User: The target is tRNA pseudouridine synthase B from an unclassified Candidatus Omnitrophota bacterium.

Target sequence: MISEQPTPVTTWPSDHVAQAPAHSATRPPGHVEGLLLVDKPRGMTSHDVVALVRRKLGITRIGHTGTLDPMAEGLLILLIGRATAHQQAFQGHDKSYEAVVSLGVQTDTGDADGRPVRRAPVPPFDRAHVARLLSSMEGQQTQTPPAYSAVKVRGRPAYWWARREQPVTLSARSVHIARLTLMDCAPQALTVHATCSAGTYIRALAETIAERLGTVGHLTSLRRTRIDAWSLDAAKSLSWIRAASSNEIIQELRATSHH

Starting minibinder sequence: DDDEEEIVEEDDTGSMRMRSRGKTFDVLKFLGPDEKEDIVFIMQKDEKGNLKVYPFVIPRMSKKKAVERIRKKVRKIARSQ

In silico complex, binder last:
Amino acid sequence: MISEQPTPVTTWPSDHVAQAPAHSATRPPGHVEGLLLVDKPRGMTSHDVVALVRRKLGITRIGHTGTLDPMAEGLLILLIGRATAHQQAFQGHDKSYEAVVSLGVQTDTGDADGRPVRRAPVPPFDRAHVARLLSSMEGQQTQTPPAYSAVKVRGRPAYWWARREQPVTLSARSVHIARLTLMDCAPQALTVHATCSAGTYIRALAETIAERLGTVGHLTSLRRTRIDAWSLDAAKSLSWIRAASSNEIIQELRATSHH
Amino acid sequence: DDDEEEIVEEDDTGSMRMRSRGKTFDVLKFLGPDEKEDIVFIMQKDEKGNLKVYPFVIPRMSKKKAVERIRKKVRKIARSQ
């Protein structure tokens, strides 16, 4: 080894017993298609990840299966080539998240990227109380969209609407919380696991958890760990993707098998 | 009479809850993009869970003046319903 840097350790999941065919049948360059499971880092948009992979592969027909905001990290599934035809099937799947709710401060965006807009004292609580509260929030519920989802309505930022004093109505949606459990409990923060239906506002869930504890709160960390049967454990890091050759990335594509 | 139904809870960030004509409004105030104006959201949840947002801008001003201007806006919205 002539490198002055440590040799990178390539780790990718080998535990999938899912349907096996890789994209070996797409040997000609014009037939590249499949799923690329990406571990999106905080700070990038989903579009930034798509743009990176487009450049790496020289392929313009690339979509994704569900937006992750810049503050969020974790599983982003890219649909490459003809796999984009499956986009709607993926958009409707349940998703799992690990989330950190900071208590006592509400932000304008509902997350740590926003500015504080409200503060409240955090009453003492114990782990059993929190666990019972989270369990009571499982099941069918209606979410009122958070105010920060008005930040971009019909392609316009909040300031555009405010300048015009144009009222905006955000429709409630029906969501299903299949699981909501406590992973860690600290005086001013909760770490939760959530499995929920497509389109659930995790920022709104975080605000609701805080409200039911008698305070306000916002999301400081969000990591998507699963989309349907696809696990973050199988995903490639962005650093791996940046370093990999086009051929190495193509070898990691998954079939669009039904799970 | 309408003033008797208003409840104002204000914190250091300018967030507040107001009542007018038996209706409850949540208010958020935050800096605009050039930091010379504030953006204000007056928000109202309907019985179906939808969120109606009435956005507007105000110049930067004292807390008292901002609250009073926002209260006037809330009263106007409540009367229009």

Reply: All structures and binding changes here are computational predictions, not measurements.

User: The first trial mutates the binder from T to F at position 13, a loop site that only grazes target P116 and V117. What happens?

Reply: Predicted binding is unchanged, so the starting sequence remains the working design. F13 rests against target P116, V117 and R119, while binder E9 gains a salt bridge to target R118 and binder D11 a hydrogen bond to its backbone. These additions bring no evident benefit.

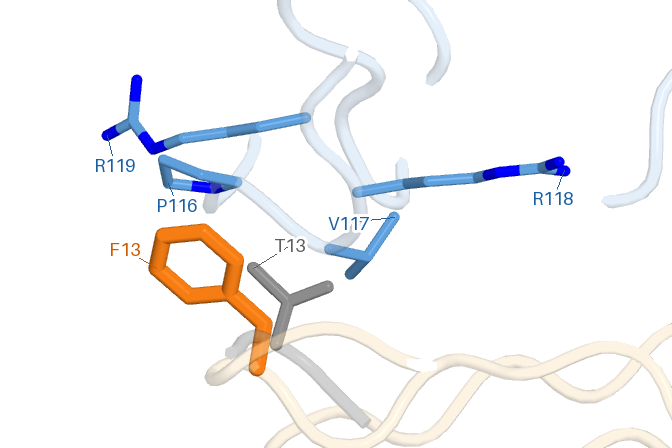
T to F at position 13 beside target P116, V117, R118 and R119, with the old side chain gray, the new one orange and target residues blue. Dashes in these pictures mark polar contacts in a single prediction; a bond that most other predictions lack is treated as absent in the text.

User: Next come L to F at position 51 and P to R at position 55. Binder L51 touches target T144 and L170 and pairs with L170's backbone; binder P55 sits against target W161, A162 and Q166.

Reply: Predicted affinity is far lower, and the pair is dropped. The variant cannot be placed reliably on the target, so its contacts are unknown. A bulky ring or a long charged chain may fit these largely nonpolar sites poorly, but either could be responsible.

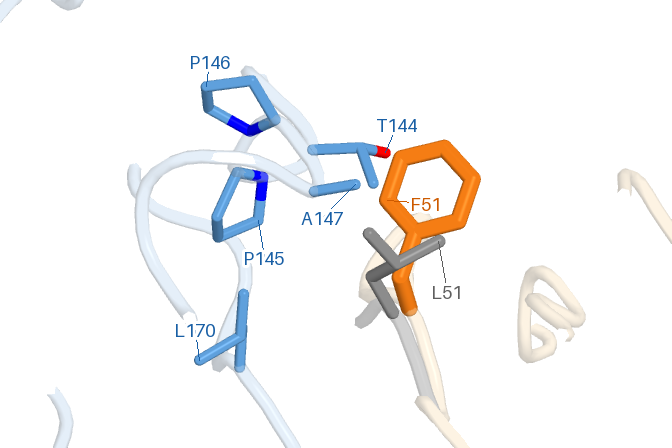
L to F at position 51, overlaid on the earlier pose near target T144, A147 and L170.

User: What about T to W at position 13 with E to F at position 37? Binder T13 skims target P116 and V117, while binder E37 hydrogen-bonds to target Y159 and forms a salt bridge with R163.

Reply: Predicted affinity holds level, and neither is kept. W13 covers target R115, P116 and V117 and hydrogen-bonds to P116's backbone, whereas F37 merely brushes target Y159. A gain could be offsetting a loss, or both sites could matter little.

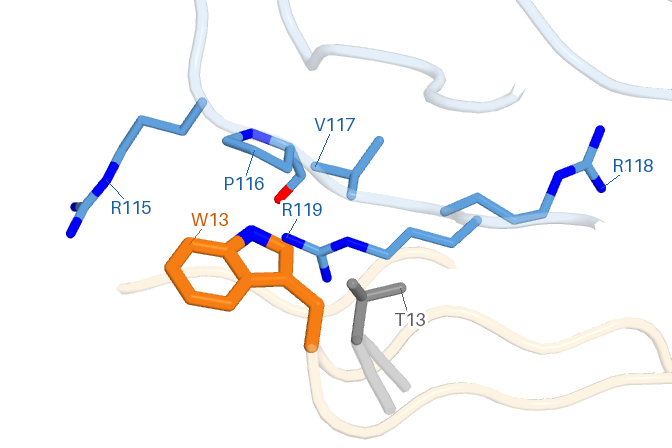
T to W at position 13, with target R115 through R119.

User: And E to D at position 37 alone, where the glutamate reaches target Y159 and R163?

Reply: Again predicted binding is unchanged, and E37 stays. The shorter aspartate loses both the hydrogen bond and the salt bridge, only grazing target Y159. Those links seem to contribute little, perhaps because water competes for them.

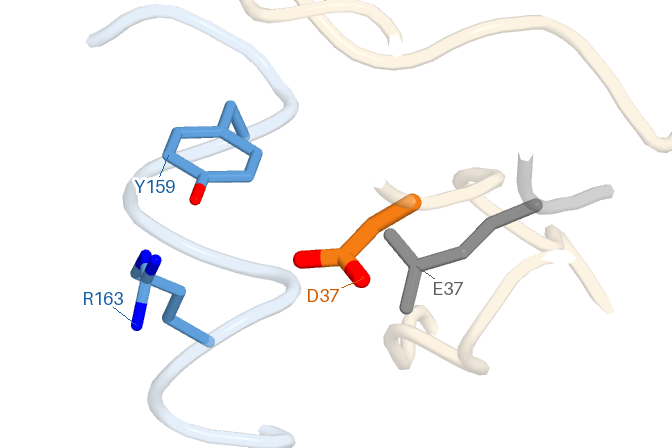
E to D at position 37, with target Y159 and R163.

User: Now D to S at position 2, S to A at position 15 and V to I at position 53. Binder D2 has no lasting target contact, S15 hydrogen-bonds to the backbone of target V117, and V53 pairs its backbone with target V168.

Reply: Predicted affinity stays about the same, so none carries forward. S2 remains uninvolved, A15 trades the hydrogen bond for nonpolar contact with target V117, and I53 keeps its pairing while reaching target L170. Valine and isoleucine both suit strands, which may explain that tolerance.

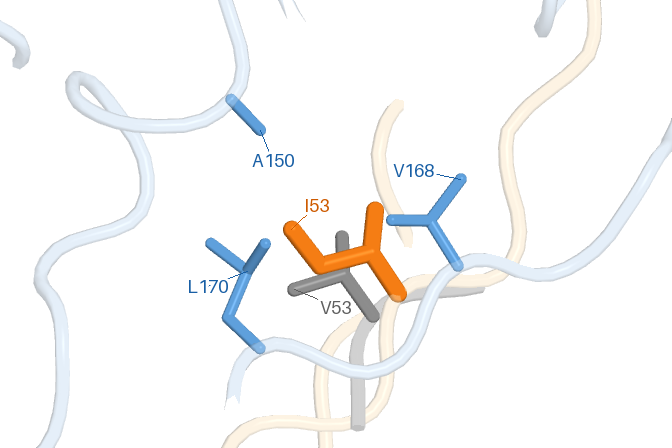
V to I at position 53, with target A150, V168 and L170.

User: The next trial has F to L at position 41 and K to H at position 52. Binder F41 lies against target A158, and binder K52 lightly touches target V168 and T169.

Reply: Predicted binding is improved, and both enter the working design. H52 rests on target T169 and hydrogen-bonds to it. L41 only grazes target A150, which binder V53 now contacts. The compact histidine may suit the threonine better than a flexible lysine, and leucine may let the sheet settle closer, but the credit cannot be divided.

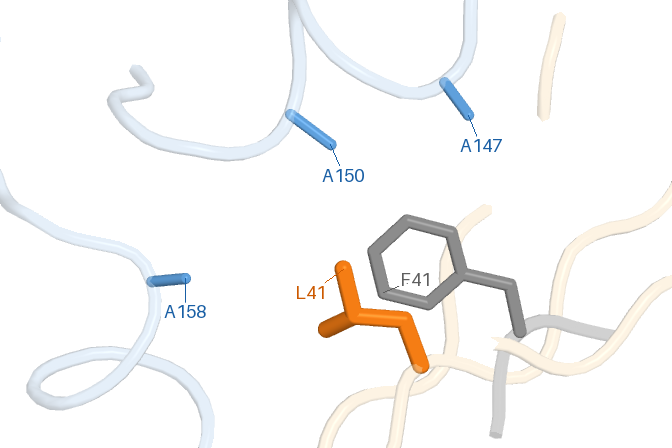
F to L at position 41, with target A147, A150 and A158.

User: What follows from E to Q at position 9 with F to Y at position 30? Binder E9 currently touches target R118 and forms a salt bridge with it; binder F30 just reaches target A158.

Reply: Predicted affinity hardly moves, and the working design stands. Q9 only brushes target V117 and R118, and Y30 does the same with target V151 and A158. The salt bridge appears dispensable here.

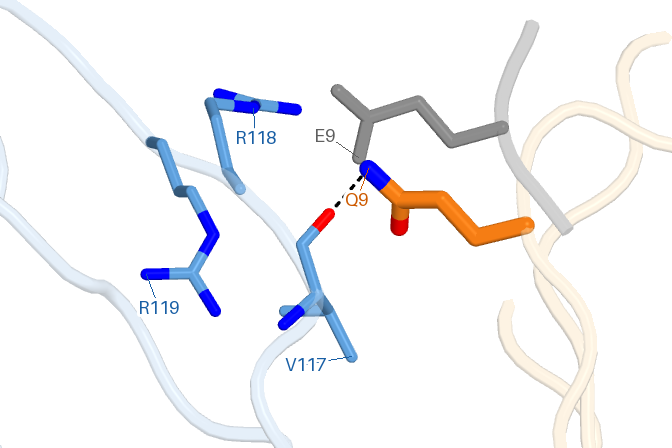
E to Q at position 9, with target V117, R118 and R119.

User: How about T to N at position 13? In this working design, the threonine leans on target R115.

Reply: This leaves predicted binding unchanged and is not adopted. N13 makes no persistent target contact, suggesting that the threonine's contact is worth little.

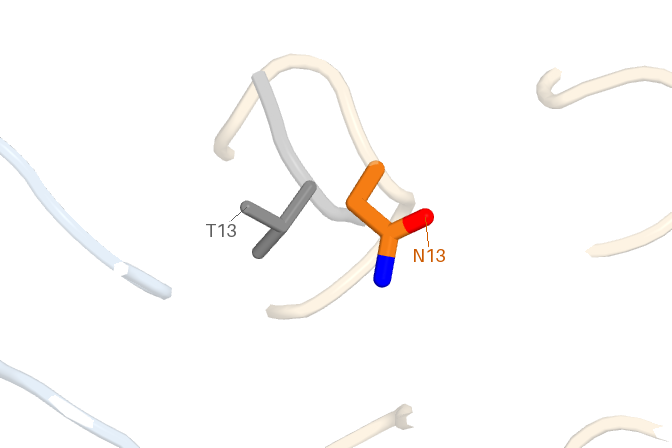
T to N at position 13, with the old binder overlaid on the new pose and no target residue near enough to draw.

User: Suppose T to N at position 13 comes with S to A at position 15 and F to Y at position 30. Binder T13 touches target R115, S15 now lacks a stable partner, and F30 skims target A158.

Reply: Predicted affinity is higher, and all three join the working design. N13 lies against target R115 and hydrogen-bonds to it and to P116's backbone. A15 meets target V117, and Y30 grazes target D108. Each has appeared before without benefit, so they may cooperate, perhaps by positioning the asparagine's amide against the target loop.

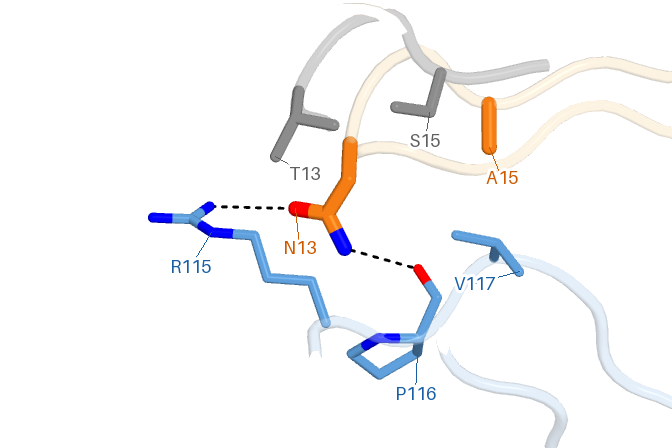
T to N at position 13 and S to A at position 15, with target R115, P116 and V117.

User: Next are R to Q at position 17 and E to R at position 37. Binder R17 sits near the similarly charged target R118, and binder E37 has its salt bridge to target R163.

Reply: Predicted binding is reduced, so both are discarded. Q17 has no regular target contact. R37 and binder D34 hydrogen-bond to target Y159, but binder L28 loses target D108 and binder V57 loses target R163. Since aspartate gives up the salt bridge harmlessly, repulsion from R163 is a likelier cause, though position 17 may contribute.

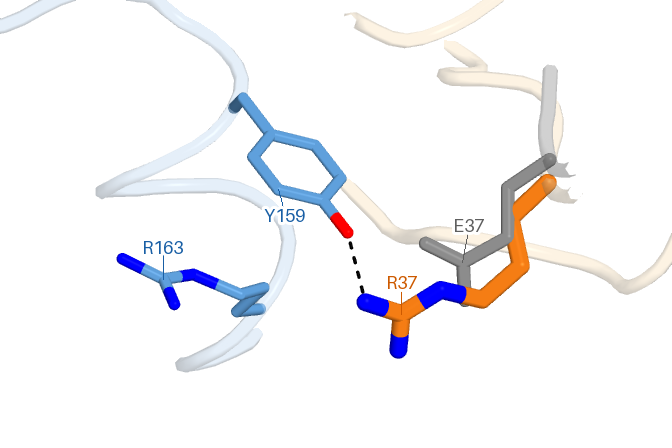
E to R at position 37, with target Y159 and R163.

User: And R to K at position 17 with P to V at position 33? Binder R17 is close to target R118, and binder P33, in a loop, rests on target Y159.

Reply: Predicted affinity is much lower; neither is retained. V33 still touches target Y159, K17 has no consistent partner, and binder L28 loses target D108. These contacts do not explain so large a drop. Proline may hold the loop in shape, or R17 may matter in an unseen way.

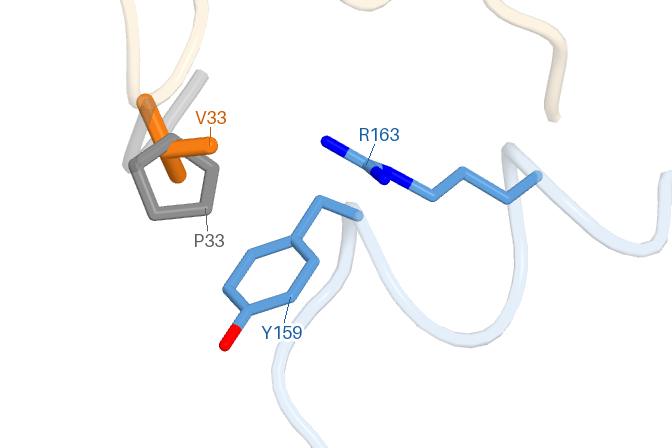
P to V at position 33, with target Y159 and R163.

User: What does N to G at position 50 do? The asparagine touches target S171 and hydrogen-bonds to the backbone of A172.

Reply: It reduces predicted binding, and N50 stays. G50 makes only faint contact with target T144, L170, S171 and A172. Removing the side chain sacrifices the hydrogen bond and probably loosens the binder strand.

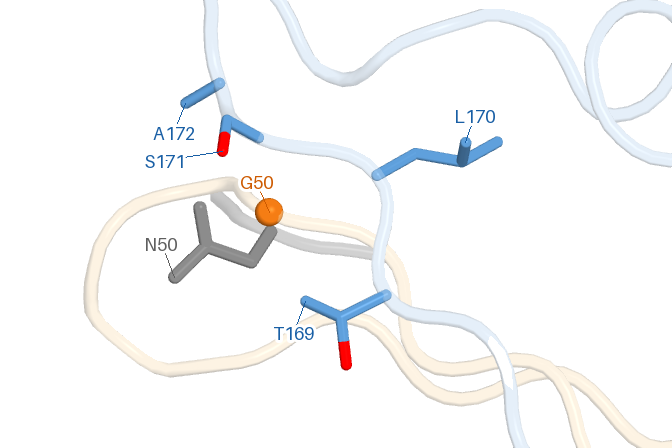
N to G at position 50, with target T169, L170, S171 and A172.

User: Then G to N at position 49 with V to A at position 53. Binder G49 hydrogen-bonds through its backbone to target T144, while binder V53 touches target A150 and pairs with V168.

Reply: The pair has lower predicted affinity and is set aside. Both backbone links survive, and N49 adds contact with target T142 and T144, but A53 no longer reaches target A150. Lost nonpolar contact or strain from replacing glycine could account for it.

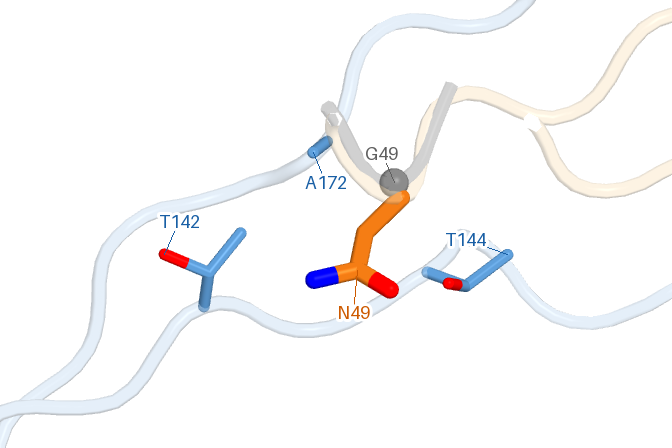
G to N at position 49, with target T142, T144 and A172.

User: What about D to W at position 11? The aspartate touches target V117 and forms a salt bridge with R119.

Reply: Predicted binding is improved, and W11 becomes part of the working design. Its ring lies against target R118, and binder D12 gains a backbone hydrogen bond with target V117. A broad aromatic face suits arginine's long, flat-ended side chain and may help align the neighboring backbones.

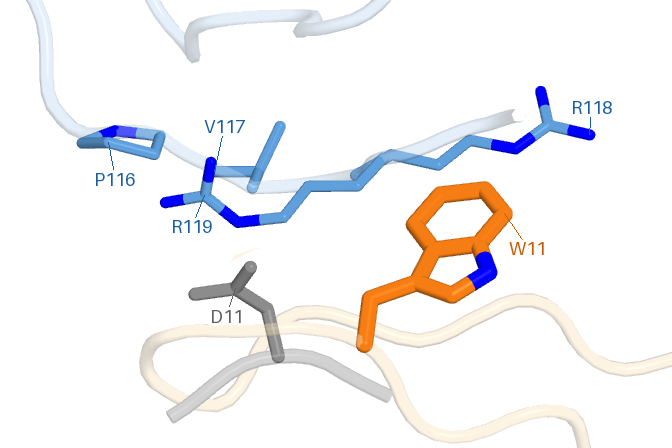
D to W at position 11, with target P116, V117, R118 and R119.

User: Now W to D at position 11, A to L at position 15 and P to M at position 55. Binder W11 contacts target R118, A15 contacts target V117, and P55 contacts target W161, A162 and Q166.

Reply: Predicted affinity is lower, so the working design stands. The binder shifts, D11 has no stable partner, and binder D12 loses its links to target V117 and R119. L15 touches target V117 and pairs with its backbone, while M55 keeps target W161 and A162 but loses Q166. Removing the tryptophan plausibly contributes, although the other mutations may too.

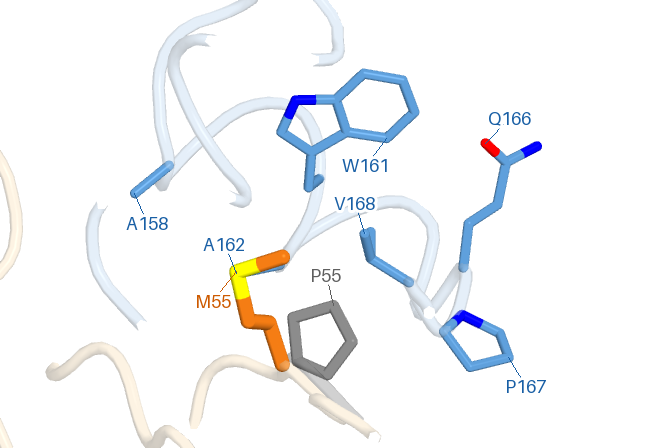
P to M at position 55, with target W161, A162, Q166 and their neighbors.

User: How does L to S at position 51 fare? The leucine nestles against target T144 and L170 and pairs with L170's backbone.

Reply: Predicted binding is reduced, and L51 is kept. S51 preserves its contact and pairing with target L170, but both it and binder K45 lose target T144. New contacts elsewhere, with target V117 and A158, do not compensate. A small polar side chain probably leaves this nonpolar site underfilled.

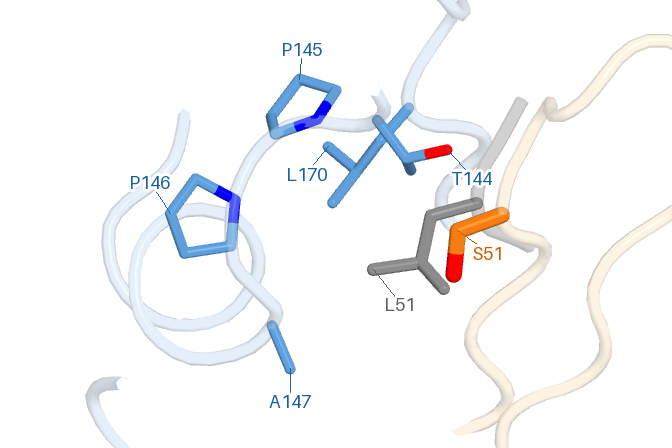
L to S at position 51, with target T144, A147 and L170.

User: And A to G at position 15, where the methyl group touches target V117?

Reply: Predicted affinity is essentially unchanged, and A15 stays. G15 has no lasting target contact and binder L28 loses target D108, but binder W11 reaches target V117 and binder E9 regains its salt bridge to target R118. The methyl seems dispensable, perhaps because these neighbors compensate.

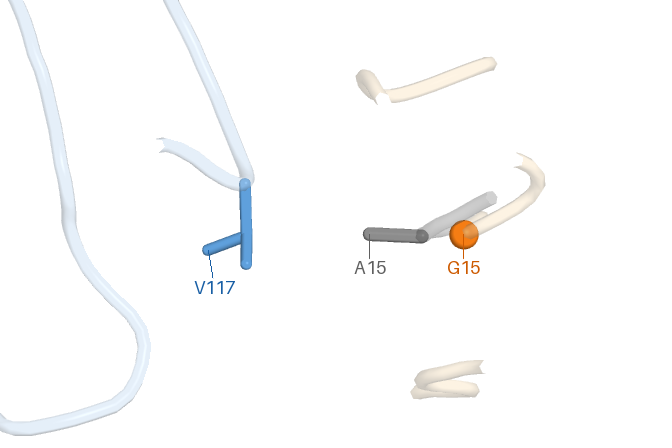
A to G at position 15, with target V117.

User: Which design is best overall?

Reply: The working design that carries W11, N13, A15, Y30, L41 and H52. Its predicted affinity is far higher than the starting binder's, and its interface is modelled with confidence.

Final sequence: DDDEEEIVEEWDNGAMRMRSRGKTFDVLKYLGPDEKEDIVLIMQKDEKGNLHVYPFVIPRMSKKKAVERIRKKVRKIARSQ

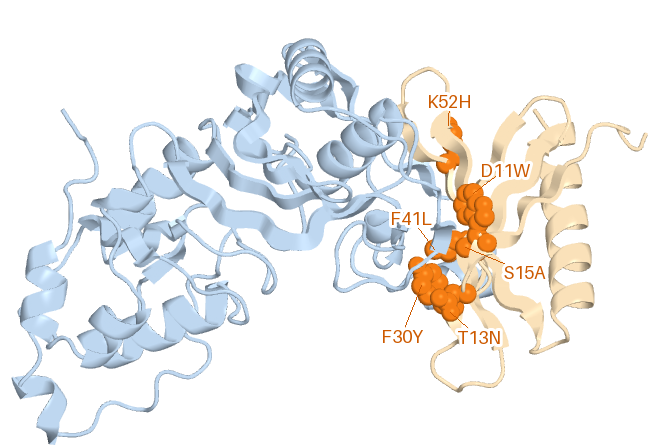
The final complex, with the target pale blue, the binder pale orange and side chains that differ from the start as orange spheres.

User: What does this target want from a binder?

Reply: The predictions favor a binder strand, positions 49 to 57, paired with the backbone of target V168 and L170. It does best with a hydrogen-bonding asparagine at 50 for target A172 and a medium-sized nonpolar leucine at 51 between target T144 and L170. Valine or isoleucine suits 53. Histidine at 52, facing target T169, is favored together with leucine at 41. Binder P33, I39, P55 and V57 supply nonpolar cover for the target helix around Y159 and A162.

At target R115 through R119, the predictions favor tryptophan at binder position 11 against R118, with binder D12 pairing with V117. Binder N13, A15 and Y30 help as a group, and in the final model Y30 hydrogen-bonds to target D108. Aromatic bulk at 13 shows no benefit, and the salt bridges from binder positions 9 and 37 appear optional.

The clearest things to avoid are glycine at 50 and serine at 51. Replacing binder R17, P33, G49 or P55, shrinking V53, enlarging L51 or placing a positive charge at 37 also accompanies lower predicted affinity, but only in combinations, so the individual risks remain uncertain.